Client: The target is a PadR-like family transcriptional regulator from Actinomycetes.

Target sequence: MADKTTAARQTQWLRGVLDLAVLALLAESGEDYGYTLLQRLGEAGMPDMKAGTLYPLLNRLAADGLVRAEWRAGEGGPGRKFFALTDEGRKVLSEQGPKWTEFAKNAVAVVERGVRA

Starting minibinder: SDDETMKNLMNLTEEEIIKFFKRLAKKYRGKAKEFKKFLRKWTKQQLLKGLKALENYIDKNPGDEIMMQVFSPVVSVLWEMYGEPVFEEYDAMQ

Predicted complex (target, then binder):
């Protein structure tokens, strides 16, 4: 019960940064499958990320021109969808990543003051 | 037939839906476009029920890359036909 409540809260927190996190992971790898992105998000400490959350986000990023998507042959199944950053996606990451980091520092400071009160 | 199973999908259990998808994964091996064409015949509610079953399955079987290859086309068809609002509806089902 308590673990489920914490996971739900962390999912809400993650939604606020998930776009940038996905762009950052793609910048690091160059290109990736959605399944691999799920694993990498879990390894980064976001273990409750679901495919039902990630895949629609990836399609939205593609519709916004921040990533490109491509269907490729896969073994044993219908095929895999590959994702990679566009030039605009790289630009958004480079411009907005530092801004998000500064916002996060301010948010941490506020929360820490409340916890100590 | 697959058309008959699709038409009956709302009456299937989650396990029966997953068995159906496993058969479809074999049938459409290497044929993502043809698989999506079949999925476009499904109603929105059938696609959403199918997606729910797939997500629950993948949560319990995270290493099943074949079923991830089924999951992605279902999401793509829902996105292409209905856009973002359908995923708000999907979230409300949970």
């Amino acid at each position: 019960m308590a673990d489920k409540t914490t996971a739900a809260r962390q999912t809400q927190w993650l939604r606020g940064v998930l776009d940038l996190a996905v762009l950052a992971l793609l910048a690091e790898s160059g290109e990736d499958y959605g399944y691999t992105l799920l694993q990498r998000l879990g390894e980064a400490g976001m273990p409750d990320m679901k495919a039902g959350t990630l895949y629609p986000l990836l399609n939205r990023l593609a519709a916004d021109g921040l990533v490109r998507a491509e269907w490729r042959a896969g073994e044993g199944g219908p095929g895999r969808k590959f994702f990679a950053l566009t030039d605009e996606g790289r630009k958004v990451l480079s411009e907005q990543g530092p801004k998000w980091t500064e916002f996060a520092k301010n948010a941490v400071a506020v929360v820490e003051r409340g916890v100590r009160a | 037939s697959d058309d008959e199973t699709m038409k009956n999908l709302m009456n299937l259990t989650e396990e029966e839906i997953i068995k159906f998808f496993k058969r479809l994964a074999k049938k459409y091996r290497g044929k993502a476009k043809e698989f999506k064409k079949f999925l476009r015949k499904w109603t929105k509610q059938q696609l959403l029920k199918g997606l729910k079953a797939l997500e629950n399955y993948i949560d319990k079987n995270p290493g099943d890359e074949i079923m991830m290859q089924v999951f992605s086309p279902v999401v793509s068809v829902l996105w292409e036909m209905y856009g973002e609002p359908v995923f708000e509806e999907y979230d409300a089902m949970q």

Consultant: Every structure and binding outcome here is computed rather than measured.

Client: What happens if the binder's tyrosine 28 goes to lysine and valine 70 to tyrosine?

Consultant: The pair is predicted to weaken binding greatly. Lys28, in helix 2, loses a faint contact. Tyr70, in helix 5, reaches the target's Gly76–Pro78 loop, but backbone hydrogen bonds from binder Lys31 and Ala32 to Pro78 disappear. The larger ring may disturb that pairing, though neither substitution is isolated.

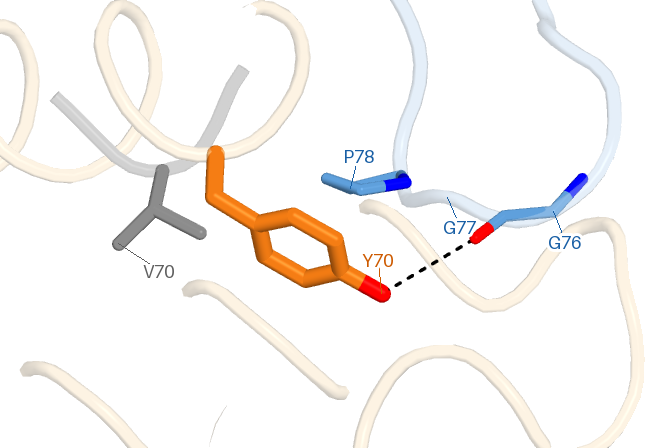
Valine 70 to tyrosine near target Gly76–Pro78, with the old side chain gray, the new orange and target residues blue. Only one of the repeated predictions is pictured each time, with dashes for its possible hydrogen bonds; only those that persist from model to model count as bonds in the text.

Client: Proline 73 to alanine, with glutamate 84 to aspartate?

Consultant: The calculation disfavors them. Ala73, in helix 5, only grazes the target's Trp71, where proline rested. Asp84, in helix 6, still touches target Arg60 but loses the salt bridge. Either shortening could be responsible.

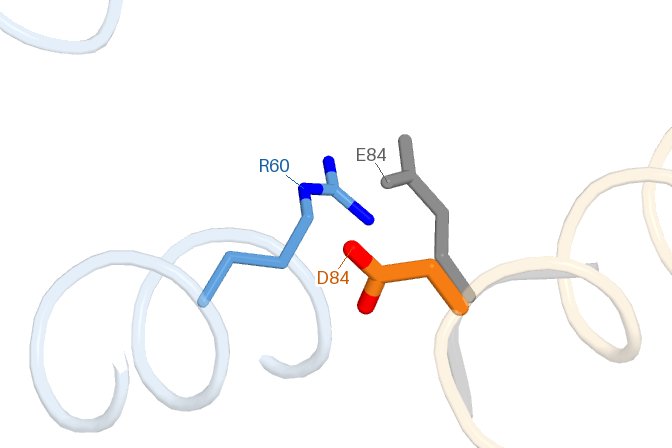
Glutamate 84 to aspartate beside target Arg60.

Client: Phenylalanine 87 to methionine?

Consultant: This is predicted to weaken binding. Both helix 6 side chains touch the target's Pro56, so contacts alone don't explain it. Perhaps a flat ring suits proline better than a flexible chain.

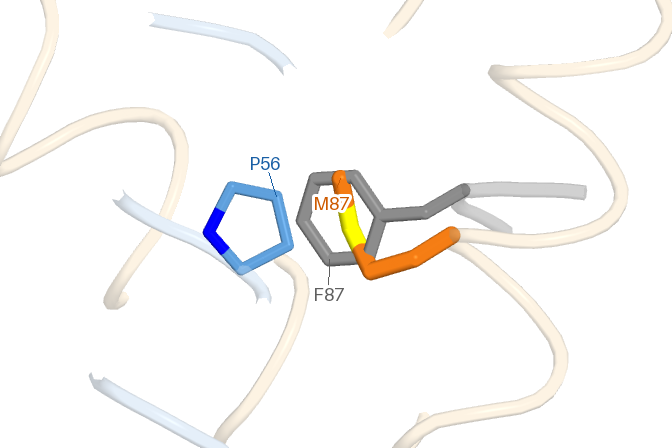
Phenylalanine 87 to methionine beside target Pro56.

Client: Glutamine 69 to aspartate?

Consultant: The calculation favors it, and it becomes the working design. In helix 5, glutamine hydrogen bonds to the backbone of the target's Glu75 and Gly79. Aspartate keeps a backbone link to Gly79 and adds a salt bridge with target Arg80, plausibly the source of the gain.

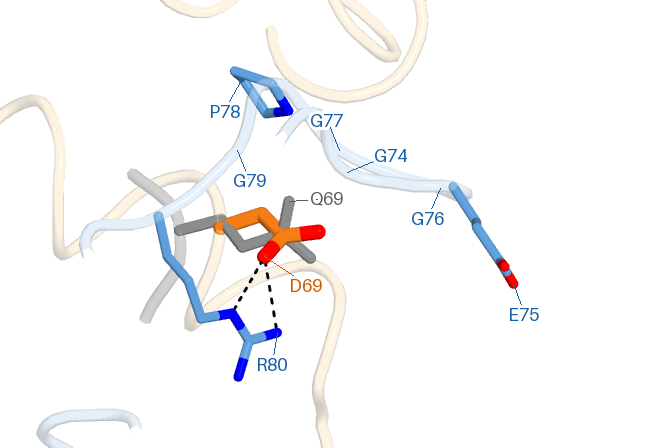
Glutamine 69 to aspartate against target Gly74–Arg80.

Client: Methionine 68 to phenylalanine?

Consultant: Predicted binding is about the same, so methionine stays. This helix 5 position trades the target's Tyr55 for Tyr33 while keeping Tyr35 and Arg80, apparently an even exchange of aromatic partners.

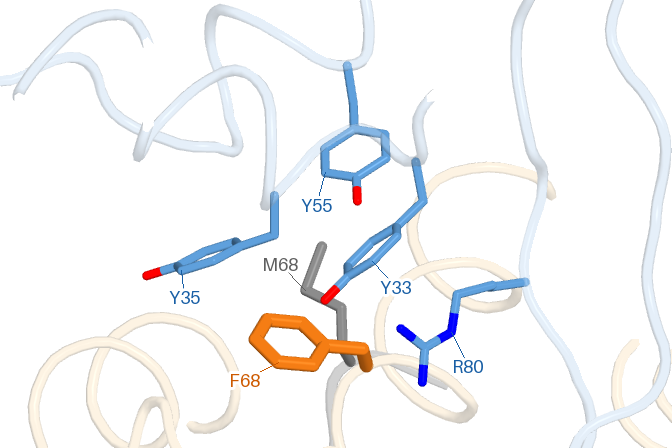
Methionine 68 to phenylalanine among target Tyr33, Tyr35, Tyr55 and Arg80.

Client: Glutamate 55 to lysine, plus valine 75 to alanine?

Consultant: The calculation is indifferent, and neither is kept. In helix 4, position 55 gives up the target's Lys50 and Ala51 and just brushes Tyr35. In helix 5, Ala75 loses target Tyr55. A new hydrogen bond from binder Asp59 to target Tyr35 may help compensate.

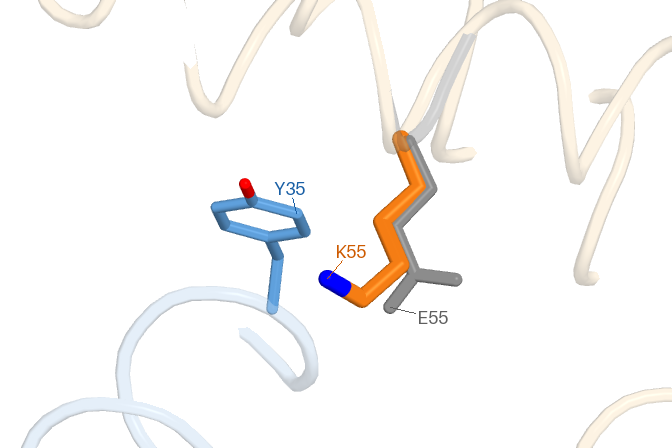
Glutamate 55 to lysine near target Tyr35, with the old binder overlaid on the new pose.

Client: Serine 76 to leucine, with glutamate 84 to aspartate?

Consultant: These are strongly disfavored by the calculation, which finds no reliable binding arrangement. In the working design, helix 5's Ser76 touches the target's Trp71 and Glu84 pairs with Arg60. Leucine's bulk or aspartate's shorter reach might be to blame.

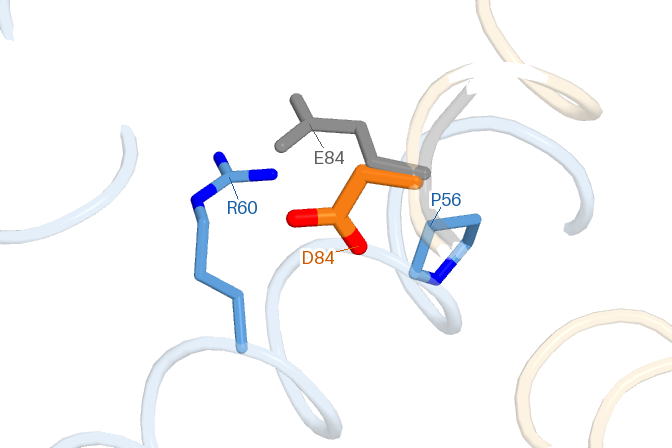
Glutamate 84 to aspartate near target Pro56 and Arg60, overlaid on the earlier design's pose.

Client: Tyrosine 28 to isoleucine and serine 72 to arginine?

Consultant: Binding is predicted to weaken sharply, with the binder's placement left uncertain. Beforehand, Tyr28 touches the target's Pro78, while helix 5's Ser72 lies against Arg80 and hydrogen bonds to Lys81's backbone. A long, positive arginine could be crowded and repelled there.

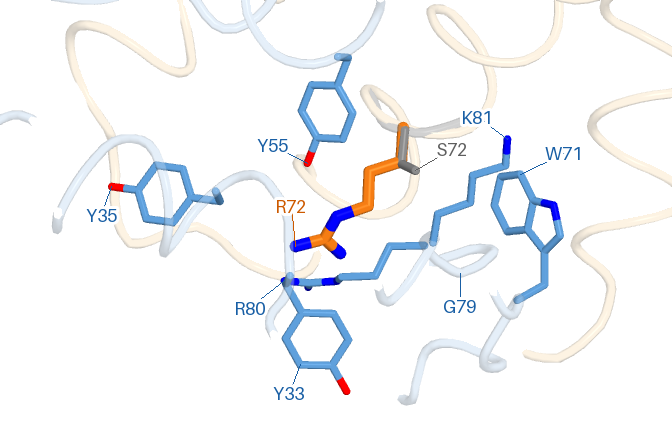
Serine 72 to arginine near target Tyr55, Arg80 and Lys81, overlaid on the earlier design's pose.

Client: Arginine 29 to histidine, with aspartate 69 to tyrosine?

Consultant: The calculation heavily disfavors the combination. His29, in a binder loop, stays against the target's Gly76 and hydrogen bonds to Gly74's backbone. Tyr69 spreads along that same target loop, but a hydrogen bond replaces the Arg80 salt bridge. Added bulk or lost charge may matter, though the substitutions can't be separated.

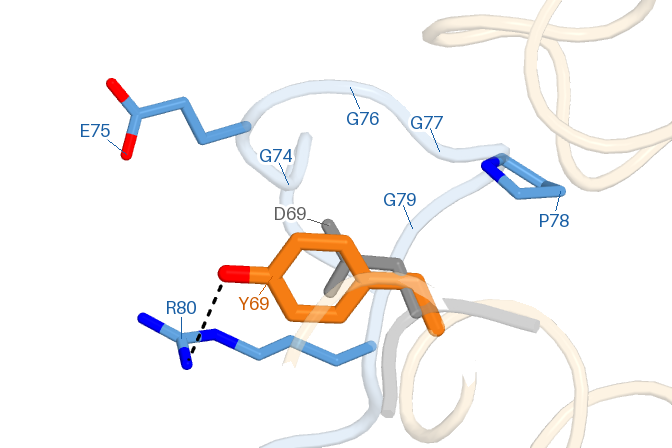
Aspartate 69 to tyrosine against target Gly74–Arg80.

Client: Tyrosine 28 to leucine, alongside serine 72 to arginine?

Consultant: A large loss of binding is predicted, again without a trustworthy arrangement. The shared Arg72, displacing serine beside the target's Arg80 and Lys81, is the natural suspect, but both designs also remove Tyr28's ring from target Pro78.

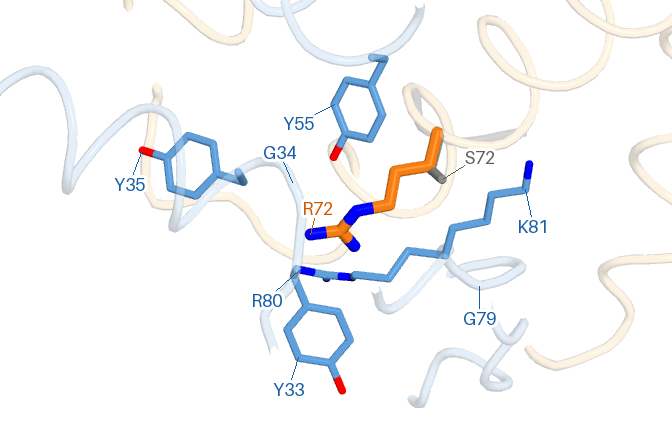
Serine 72 to arginine near target Tyr35, Arg80 and Lys81, overlaid on the earlier design's pose.

Client: Serine 76 to aspartate?

Consultant: This is predicted to strengthen binding, and it joins Asp69 in the working design. Where serine touched the target's Trp71, aspartate forms a salt bridge with Lys81 and a hydrogen bond with Asn59. A compact carboxylate seems well matched to these polar partners.

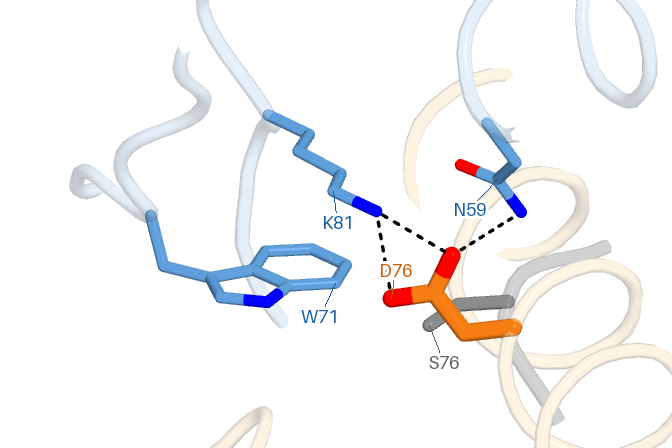
Serine 76 to aspartate among target Asn59, Trp71 and Lys81.

Client: Tryptophan 79 to phenylalanine?

Consultant: It is disfavored by the calculation. From helix 5, tryptophan covers the target's Pro56, Asn59 and Arg60, whereas phenylalanine reaches only Asn59. The smaller ring probably cannot span this stretch of target helix.

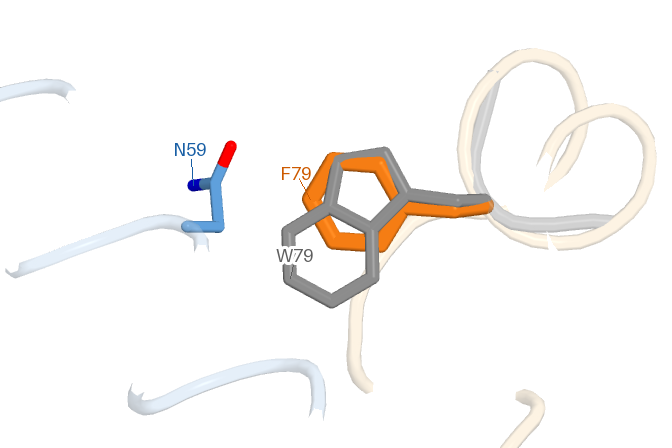
Tryptophan 79 to phenylalanine near target Asn59, with the old binder overlaid on the new pose.

Client: Glutamate 65 to lysine?

Consultant: Weaker binding is predicted. This helix 5 glutamate hydrogen bonds to the target's Tyr33 and forms a salt bridge with Arg80. Lysine loses both, holding Arg80 only through a backbone hydrogen bond. That apparently outweighs removing a negative charge near target Glu75.

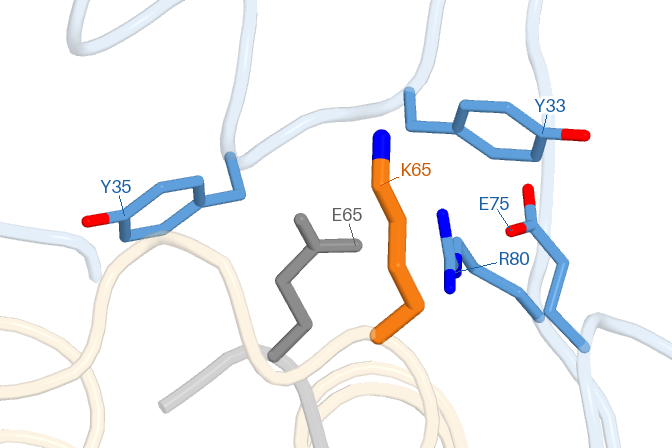
Glutamate 65 to lysine among target Tyr33, Tyr35, Glu75 and Arg80.

Client: Aspartate 76 to methionine and phenylalanine 87 to glutamate?

Consultant: Together they are predicted to weaken binding substantially. Met76 touches the target's Tyr55, Trp71 and Lys81 but forfeits aspartate's polar bonds. Glu87 leaves target Pro56 for a salt bridge with Arg15. The new contacts seem poor replacements, though each substitution's share is unknown.

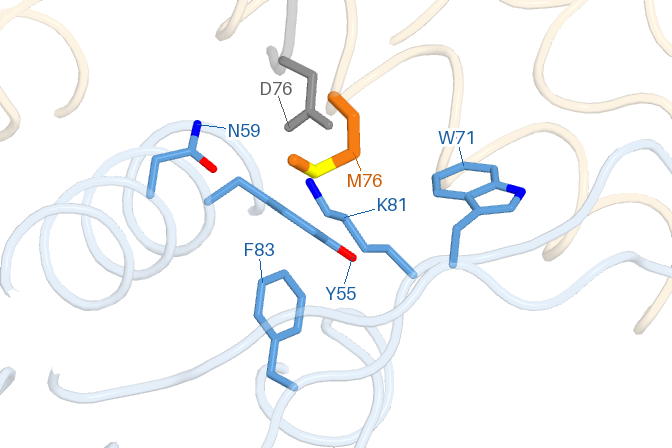
Aspartate 76 to methionine among target Tyr55, Asn59, Trp71, Lys81 and Phe83.

Client: Tyrosine 28 to glutamate?

Consultant: The prediction hardly moves, so tyrosine stays. Both residues merely skim the target's Gly77 and Pro78. The ring looks dispensable here, which points toward Tyr70 and Arg72 in the earlier pairs, although the surrounding design has since changed.

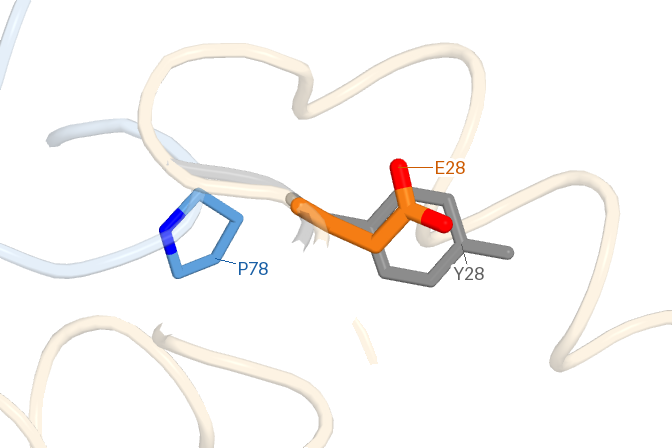
Tyrosine 28 to glutamate near target Pro78.

Client: Alanine 32 to phenylalanine?

Consultant: The calculation has no preference, and alanine remains. Either helix 3 residue touches the target's Trp71 and Pro78 and keeps the backbone hydrogen bond to Pro78. The main chain may matter more than the side chain.

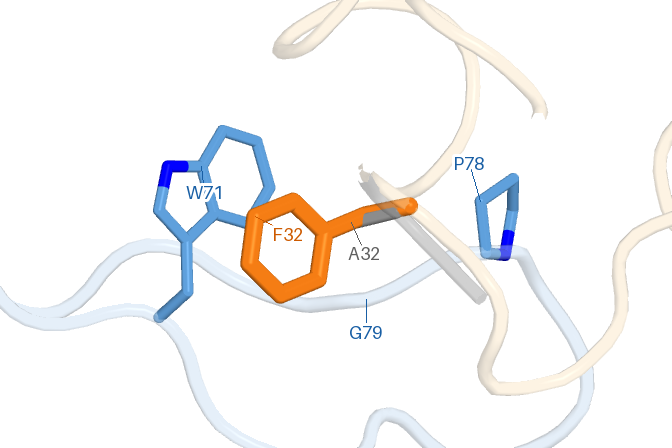
Alanine 32 to phenylalanine near target Trp71, Pro78 and Gly79.

Client: Lysine 36 to methionine, with aspartate 69 to glutamine?

Consultant: The pair is favored by the calculation and enters the working design. Met36, in helix 3, settles against the target's Trp71, which lysine scarcely reached. Gln69 gives up the Arg80 salt bridge but hydrogen bonds to the backbone of target Glu75 and Gly79. Since aspartate was favored earlier, methionine's nonpolar contact may supply the gain, but neither substitution appears alone in this setting.

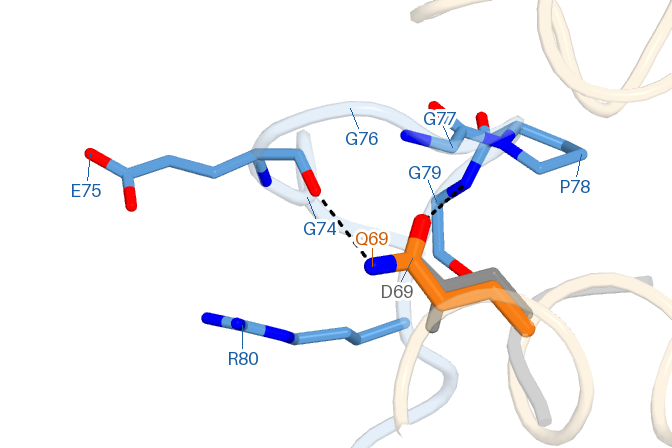
Aspartate 69 to glutamine against target Gly74–Arg80.

Client: Proline 73 to leucine?

Consultant: Predicted binding is essentially unchanged, so proline stays. Leucine keeps the target's Trp71 and adds Pro78, while binder Gln69 loses its hydrogen bond to target Glu75. These shifts may cancel.

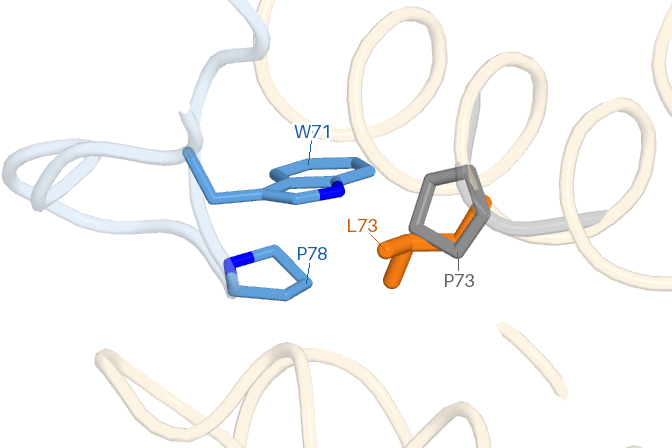
Proline 73 to leucine beside target Trp71 and Pro78.

Client: Which design is best overall?

Consultant: The one carrying Met36 and Asp76, with position 69 back at glutamine. It is predicted to bind far better than the start, and its interface is modelled with confidence.

Final sequence: SDDETMKNLMNLTEEEIIKFFKRLAKKYRGKAKEFMKFLRKWTKQQLLKGLKALENYIDKNPGDEIMMQVFSPVVDVLWEMYGEPVFEEYDAMQ

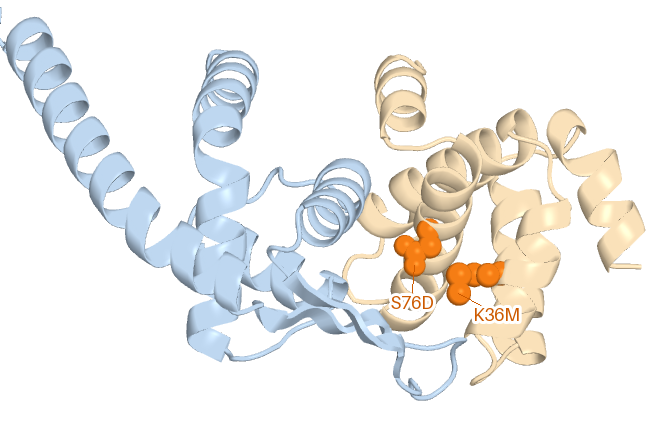
The final complex, target pale blue and binder pale orange, with side chains that differ from the start as orange spheres.

Client: What does this target want from a binder?

Consultant: The predictions favor acidic side chains facing its positive ones: binder Glu65 at Arg80, Asp76 at Lys81 and, less certainly, Glu84 at Arg60. They also favor large aromatics, with binder Trp79 across the target's Pro56, Asn59 and Arg60, and binder Phe87 on Pro56.

The target's Trp71 appears to suit nonpolar neighbors, such as binder Met36 and proline or leucine at 73. Its glycine-rich loop is held by the backbone of binder residues 30–32 and by glutamine or aspartate at 69. Binder positions 28, 32 and 68 allow some variation.

The predictions argue against lysine at 65, phenylalanine at 79 and methionine at 87. On evidence from paired substitutions only, they also discourage tyrosine at 69 or 70, arginine at 72, large nonpolar residues at 76 and a shorter acid at 84.